# Fitting a helical minibinder to a DUF885 domain

The target, a DUF885 domain-containing protein from Pseudomonadota, posed a problem of mixed chemistry. Its helices displayed hydrophobic side chains next to charged ones, while an adjoining loop exposed polar backbone groups. A binder had to cover the greasy surface without leaving the polar atoms cut off from both water and a new partner.

Target sequence: MNVEEVDRYVAWPGQVTAYMIGMVRIVELRDKAKSELGAKFSLPAFHDMVLSAGSVPLDVLGQLVDGWIAKEKAKA

Starting minibinder, 88 residues in three helices: SAALVAEARQLARNASAAVAMIVQDYAEELRSGNEELARHLREVQEAADELARLLNEPEIDEDALRRQRRVIRDLLRELRIALWRLDA

A model of the two together, with the target as the first chain:
Amino acid sequence: MNVEEVDRYVAWPGQVTAYMIGMVRIVELRDKAKSELGAKFSLPAFHDMVLSAGSVPLDVLGQLVDGWIAKEKAKA
Amino acid sequence: SAALVAEARQLARNASAAVAMIVQDYAEELRSGNEELARHLREVQEAADELARLLNEPEIDEDALRRQRRVIRDLLRELRIALWRLDA
Repeated sequence: MNVEEVDRYVAWPGQVTAYMIGMVRIVELRDKAKSELGAKFSLPAFHDMVLSAGSVPLDVLGQLVDGWIAKEKAKA
Repeated sequence: SAALVAEARQLARNASAAVAMIVQDYAEELRSGNEELARHLREVQEAADELARLLNEPEIDEDALRRQRRVIRDLLRELRIALWRLDA
């Protein structure tokens, strides 16, 4: 499956609204992490943390990301 | 139960949102023809869509929700592995 097939799969009205809100929040969290961690930021580590969170509400996900950022910053 | 239904709805939403983010983050990799990554993303999205469909049934089949939740969690694990291999 190519990018066009994946894009077509996610892009319809009712589902688009719910999906867009969730995506916007997760992208904001990613961009925050990139900004705060700089060279310490790892995209696969961020994805792993988000995918492992499972069914948590998005505000809880934000708290998990903030904790993760703090932990990564504290590393030497 | 109401807890199961609420959790399942959140899982479907989170899985779809994560797929969208990863499509964005790996757009060039996907455009260049990484069919394995595209397949993993499609499978997660399809599983999330099926969970959403089950949640829209007139009567909720809780065993089906539990089974589909397991399917999604397994697919998410495979996607995580694929992303780590890609960046290794």

All structures were computed, as was every gain, loss or preservation of binding; nothing was measured.

In the starting model, binder helix 1 ran from the target's Gly54–Pro57 loop across its helical face to Arg30 and His47. Binder helix 3 lay along the target's Pro44–Ser52 stretch, and helix 2 met the target's N-terminal region. Each variant was made from the best design so far and compared with it, and all mutations were in the binder.

## Around the target's Leu51

The mutation L76N raised predicted affinity. On binder helix 3, Leu76 had only grazed the target's Leu51, whereas asparagine settled against it. Elsewhere, binder Met21 reached target Val27, while binder Asp25 and Tyr26 lost their packing against target His47. A compact polar side chain may have suited this position better than a leucine that found little to cover. Asn76 was carried forward.

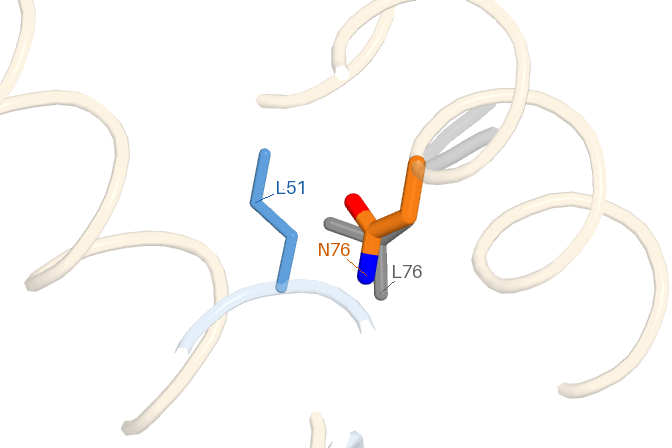
L76N beside target Leu51, with the old side chain in gray, the new one in orange and target residues in blue. These views use one predicted model apiece and draw its polar contacts as dashes; the text goes by what most predictions agree on, which may be fewer bonds.

A18F was predicted to impair binding and was dropped. Ala18, on binder helix 1, lay just within reach of the target's Ile26, Val50 and Leu51, and phenylalanine pressed against all of them. Filling a hydrophobic recess often helps, so the contacts alone did not explain the loss. The ring may have been too large to fit without strain.

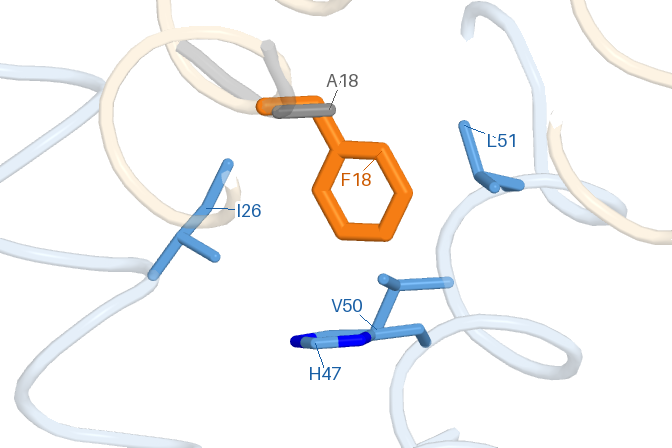
A18F among target Ile26, His47, Val50 and Leu51.

## Polar side chains on helices 1 and 2

With N14T/D25Q, predicted affinity fell sharply, and neither mutation was kept. Binder Asn14 had hydrogen-bonded to the backbone of target Gly54 and Val56, while binder Asp25 had formed a salt bridge with target Arg30 and a hydrogen bond with target His47. The variant could not be placed reliably on the target. Threonine lacks asparagine's amide and glutamine lacks aspartate's charge, so either mutation, or both, could have been responsible.

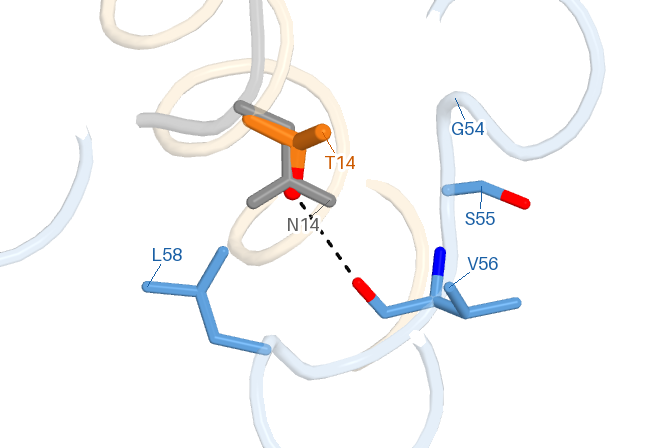
N14T near target Gly54, Ser55, Val56 and Leu58.

E46V left the modelled interaction about as strong as before, so Glu46 stayed. This helix 2 residue had touched target Tyr9 in the starting model, but it had no consistent partner in the best design so far. Valine found none either, which probably explained why removing a charge mattered so little.

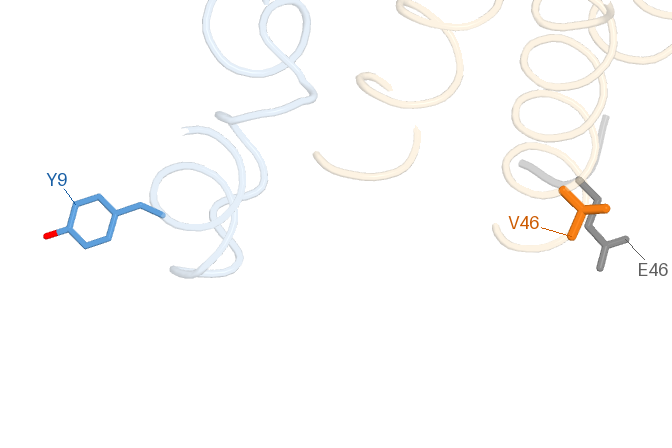
E46V and the target's Tyr9.

## Helix 3 opposite the target's Asp48

The calculation strongly disfavored R80H, and it was discarded. Binder Arg80 had lain along target Asp48, Leu51 and Ser52, forming a salt bridge with Asp48. With histidine, no dependable binding arrangement emerged. The mutation both removed a full positive charge and put a rigid ring close to the backbone, and this variant alone could not separate those effects.

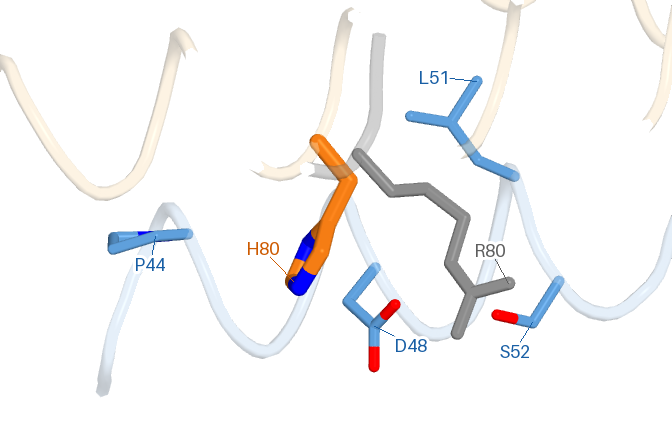
R80H with target Pro44, Asp48, Leu51 and Ser52.

R80W was also predicted to bind far worse and was set aside. The modelled complex was again too uncertain to show what replaced the arginine's contacts. Histidine and tryptophan cannot bend as arginine does, so the two results suggested that this part of the interface had little room for a ring.

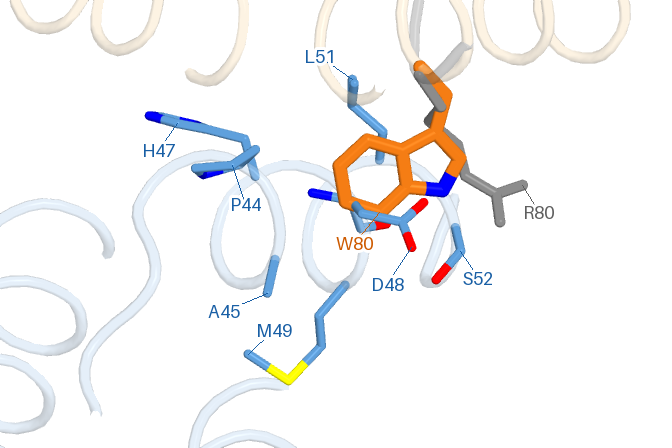
R80W, superimposed on the earlier design's pose, with target residues including His47, Asp48, Leu51 and Ser52.

## The target's Ser55 loop and Gln15 helix

Q10N/A20G strengthened the modelled interaction, and both helix 1 mutations were carried forward. Binder Gln10 had rested against target Ser55 and Pro57; the shorter asparagine touched Ser55 and Val56 and hydrogen-bonded to the Ser55 backbone. Glycine at binder position 20 gave up most of alanine's contact with target Tyr19 and Met23.

Meanwhile, binder Arg13 gained contacts with target Gly22 and Leu58 and a hydrogen bond to the target's Val56 backbone. The helix may have seated more closely against the loop, although neither mutation could be credited alone.

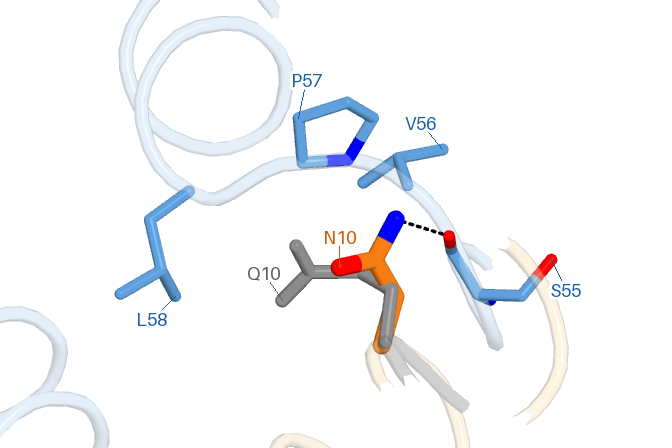
Q10N beside target Ser55, Val56, Pro57 and Leu58.

L11A made no appreciable difference to predicted affinity and was not adopted. Binder Leu11 had covered target Gly54 and Ser55, whereas alanine reached only Ser55. Binder Glu7 lost its hydrogen bond to that serine, but binder Arg69 formed one, and binder Asn76 bonded to the backbone of target Leu51. These gains and losses may have cancelled.

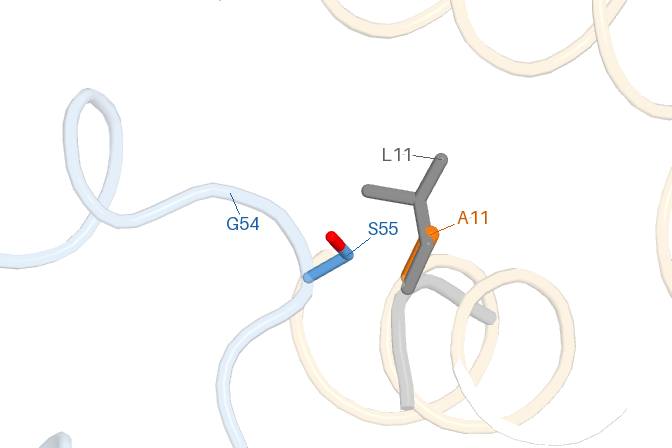
L11A next to target Gly54 and Ser55.

A52R, on helix 2, was predicted to bind about equally well, so alanine was retained. Binder Ala52 had touched target Trp12 and Gln15. Arginine added a hydrogen bond to Gln15 but no longer met Trp12. A hydrogen bond near the edge of an interface competes with water, which may be why this one brought no net benefit.

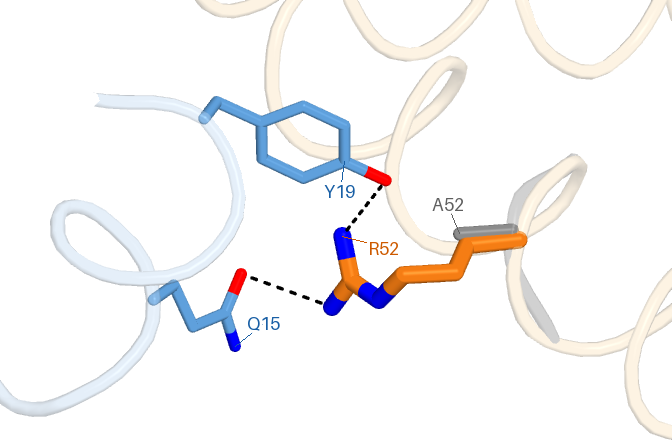
A52R with target Gln15 and Tyr19, the old binder superimposed on the new pose.

N10Y caused a large drop in predicted affinity, and Asn10 remained. Tyrosine spread over target Ser55, Val56 and Pro57 but lost asparagine's hydrogen bond to the Ser55 backbone. Binder Arg13 also lost its contacts with target Gly22 and Leu58 and its bond to the Val56 backbone. At this loop, well-placed hydrogen bonds appeared to be worth more than broad coverage.

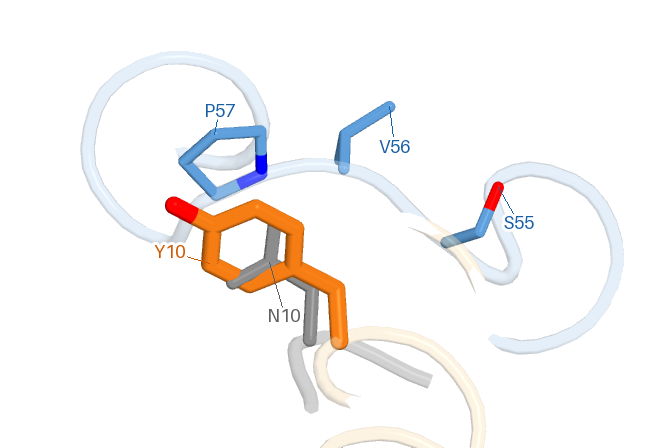
N10Y against target Ser55, Val56 and Pro57.

## Along the target's His47–Ser52 stretch

R80A was predicted to improve binding and became part of the best design so far. Alanine still touched target Asp48, but gave up the salt bridge and the contacts with target Leu51 and Ser52. Its helix 3 neighbors gained: Asn76 hydrogen-bonded to the backbone of target Leu51, and Leu83 met target His47. Farther away, binder Glu7 let go of target Ser55, and binder Ala52 of target Gln15.

The salt bridge was therefore dispensable in the model. A small side chain plausibly let helix 3 settle closer, and the histidine and tryptophan results more likely reflected awkward shape than lost charge.

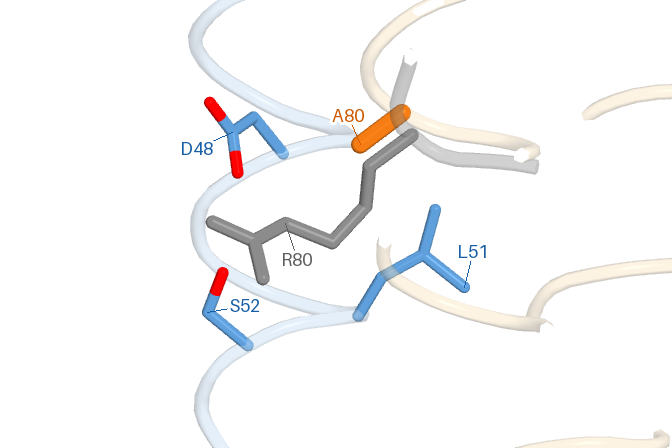
R80A facing target Asp48, Leu51 and Ser52.

Predicted affinity held steady with I22V, which was not carried forward. On binder helix 1, isoleucine and valine both leaned on target His47, and the variant restored the hydrogen bond from binder Glu7 to target Ser55. Both side chains are branched and hydrophobic, and isoleucine's extra carbon seemed to contribute little.

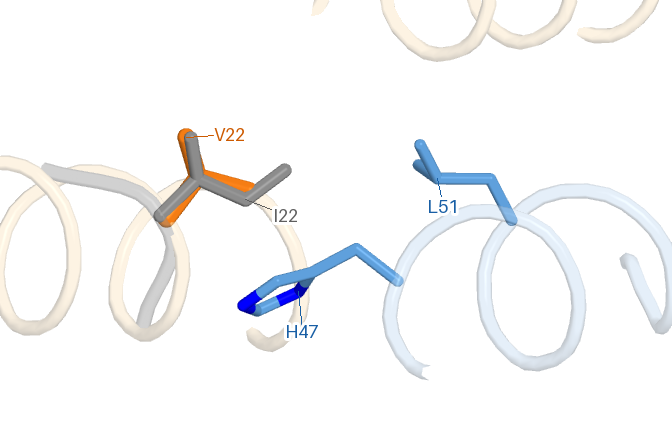
I22V near target His47 and Leu51.

## Helix 1 beside the target's loop

N10Q/R13P made the modelled interaction much weaker and was rejected. Binder Gln10 still touched target Ser55 but lacked the backbone hydrogen bond. Of Arg13's contacts with target Ala18, Gly22, Val56 and Leu58, proline kept only Ala18, and the binder shifted on the target. Proline has no backbone NH and may also have distorted the helix, but its share of the loss could not be separated from glutamine's.

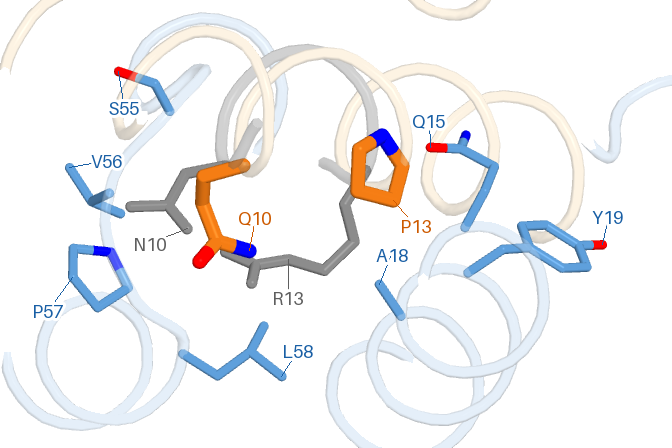
N10Q/R13P with target residues including Ala18, Ser55, Val56 and Leu58.

## Across the target's helical face

The calculation favored D87N, and it was kept. Near the end of binder helix 3, aspartate and asparagine both rested on target Pro44, so the local contact did not explain the gain. On binder helix 1, however, Asp25 and Tyr26 regained their packing against target His47. Removing a negative charge might also have eased repulsion from the target's Asp48, about one helical turn from Pro44.

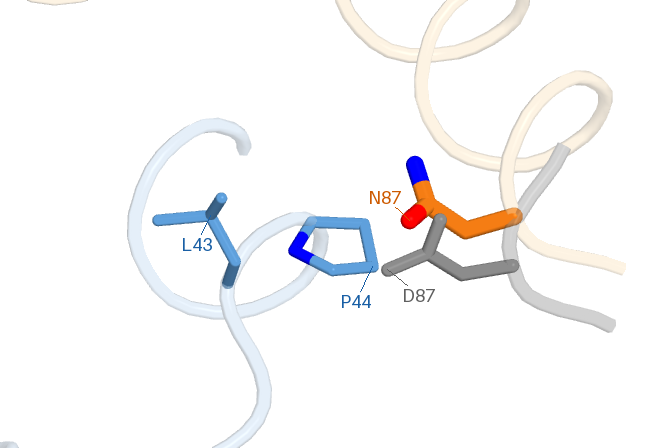
D87N beside target Leu43 and Pro44.

With A17V, predicted binding was essentially unchanged, and Ala17 stayed on helix 1. Alanine sat against target Gly22 and Met23, and valine extended that contact to Tyr19 and Ile26. In exchange, binder Arg13 lost target Gly22, and binder Met21 lost target Val27 and Arg30. The larger side chain seemed to gain surface at its neighbors' expense.

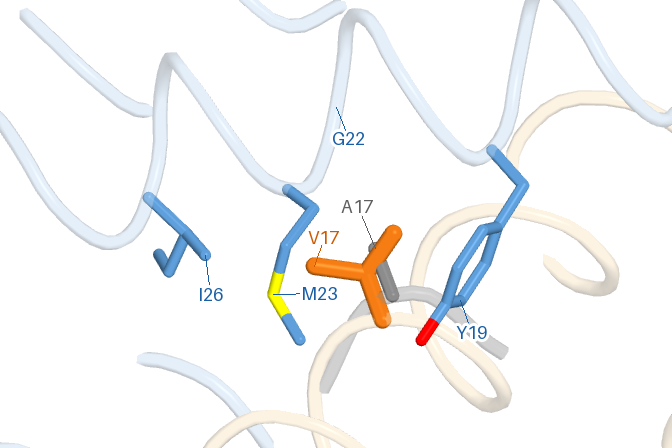
A17V among target Tyr19, Gly22, Met23 and Ile26.

N76S was neutral in the calculation, so Asn76 was retained. Serine preserved the contact with target Leu51 but not the hydrogen bond to its backbone. Taken with L76N, this suggested that a compact polar side chain mattered more here than that particular bond.

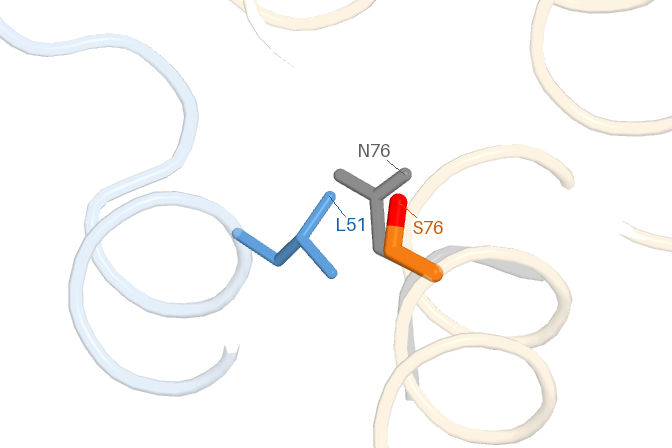
N76S next to target Leu51.

Y26W lowered predicted affinity greatly and was not kept. On binder helix 1, Tyr26 had lain against target Leu43 and His47, but the tryptophan variant gave no trustworthy complex to inspect. The wider indole may not have fitted the space that tyrosine occupied.

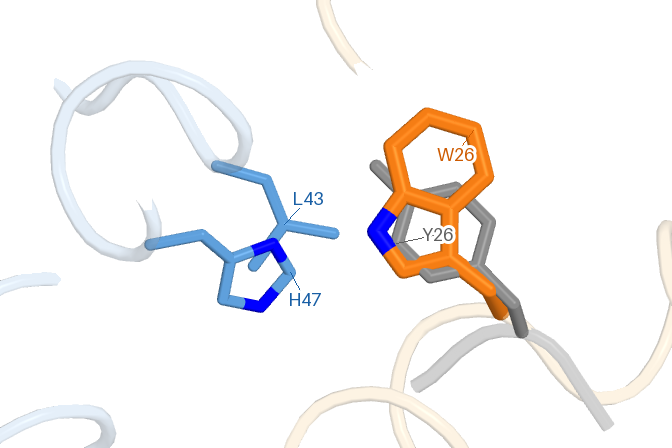
Y26W, superimposed on the earlier design's pose, with target Leu43 and His47.

## The whole interface

The best design overall combined Q10N/A20G/L76N/R80A/D87N. It was predicted to bind far better than the starting design, and its interface was modelled with confidence.

Final sequence: SAALVAEARNLARNASAAVGMIVQDYAEELRSGNEELARHLREVQEAADELARLLNEPEIDEDALRRQRRVIRDLNRELAIALWRLNA

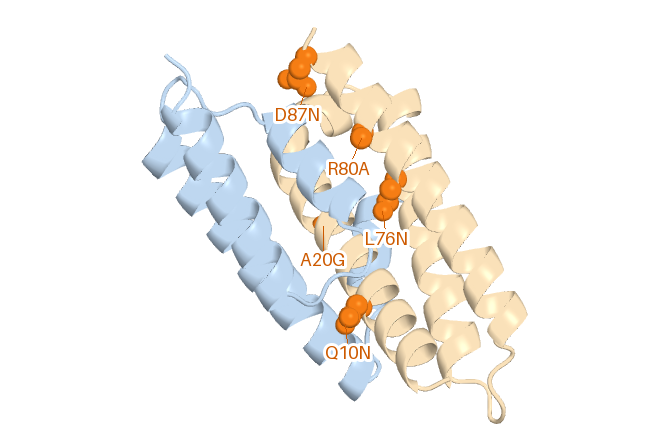
The final complex, with the target in pale blue, the binder in pale orange and side chains that differ from the start as orange spheres.

The predictions favored a binder that hydrogen-bonded to the backbone of the target's Gly54–Val56 loop, here through Asn10, Arg13 and Asn14. Farther along helix 1, binder Met21 and Ile22 supplied hydrophobic contact around target Ile26, Phe46 and Leu51. Binder Asp25 offered an acid to target Arg30 and His47, and binder Tyr26 covered target Leu43 and His47. Arg13, Asn14 and Asp25 were mutated only in double variants and Met21 never, so their individual roles were inferred from the models.

On binder helix 3, the calculation preferred a compact polar residue at 76, alanine at 80 and a neutral amide at 87, alongside the hydrophobic contacts of Leu79, Leu83 and Trp84. Binder positions 11, 17, 22, 46 and 52 tolerated the mutations tried without benefiting from them.

The changes to avoid were rings at binder positions 10, 18 and 80, tryptophan at 26, and the pairs N14T/D25Q and N10Q/R13P. In these predictions, the target favored well-placed polar groups and modestly sized side chains over added bulk.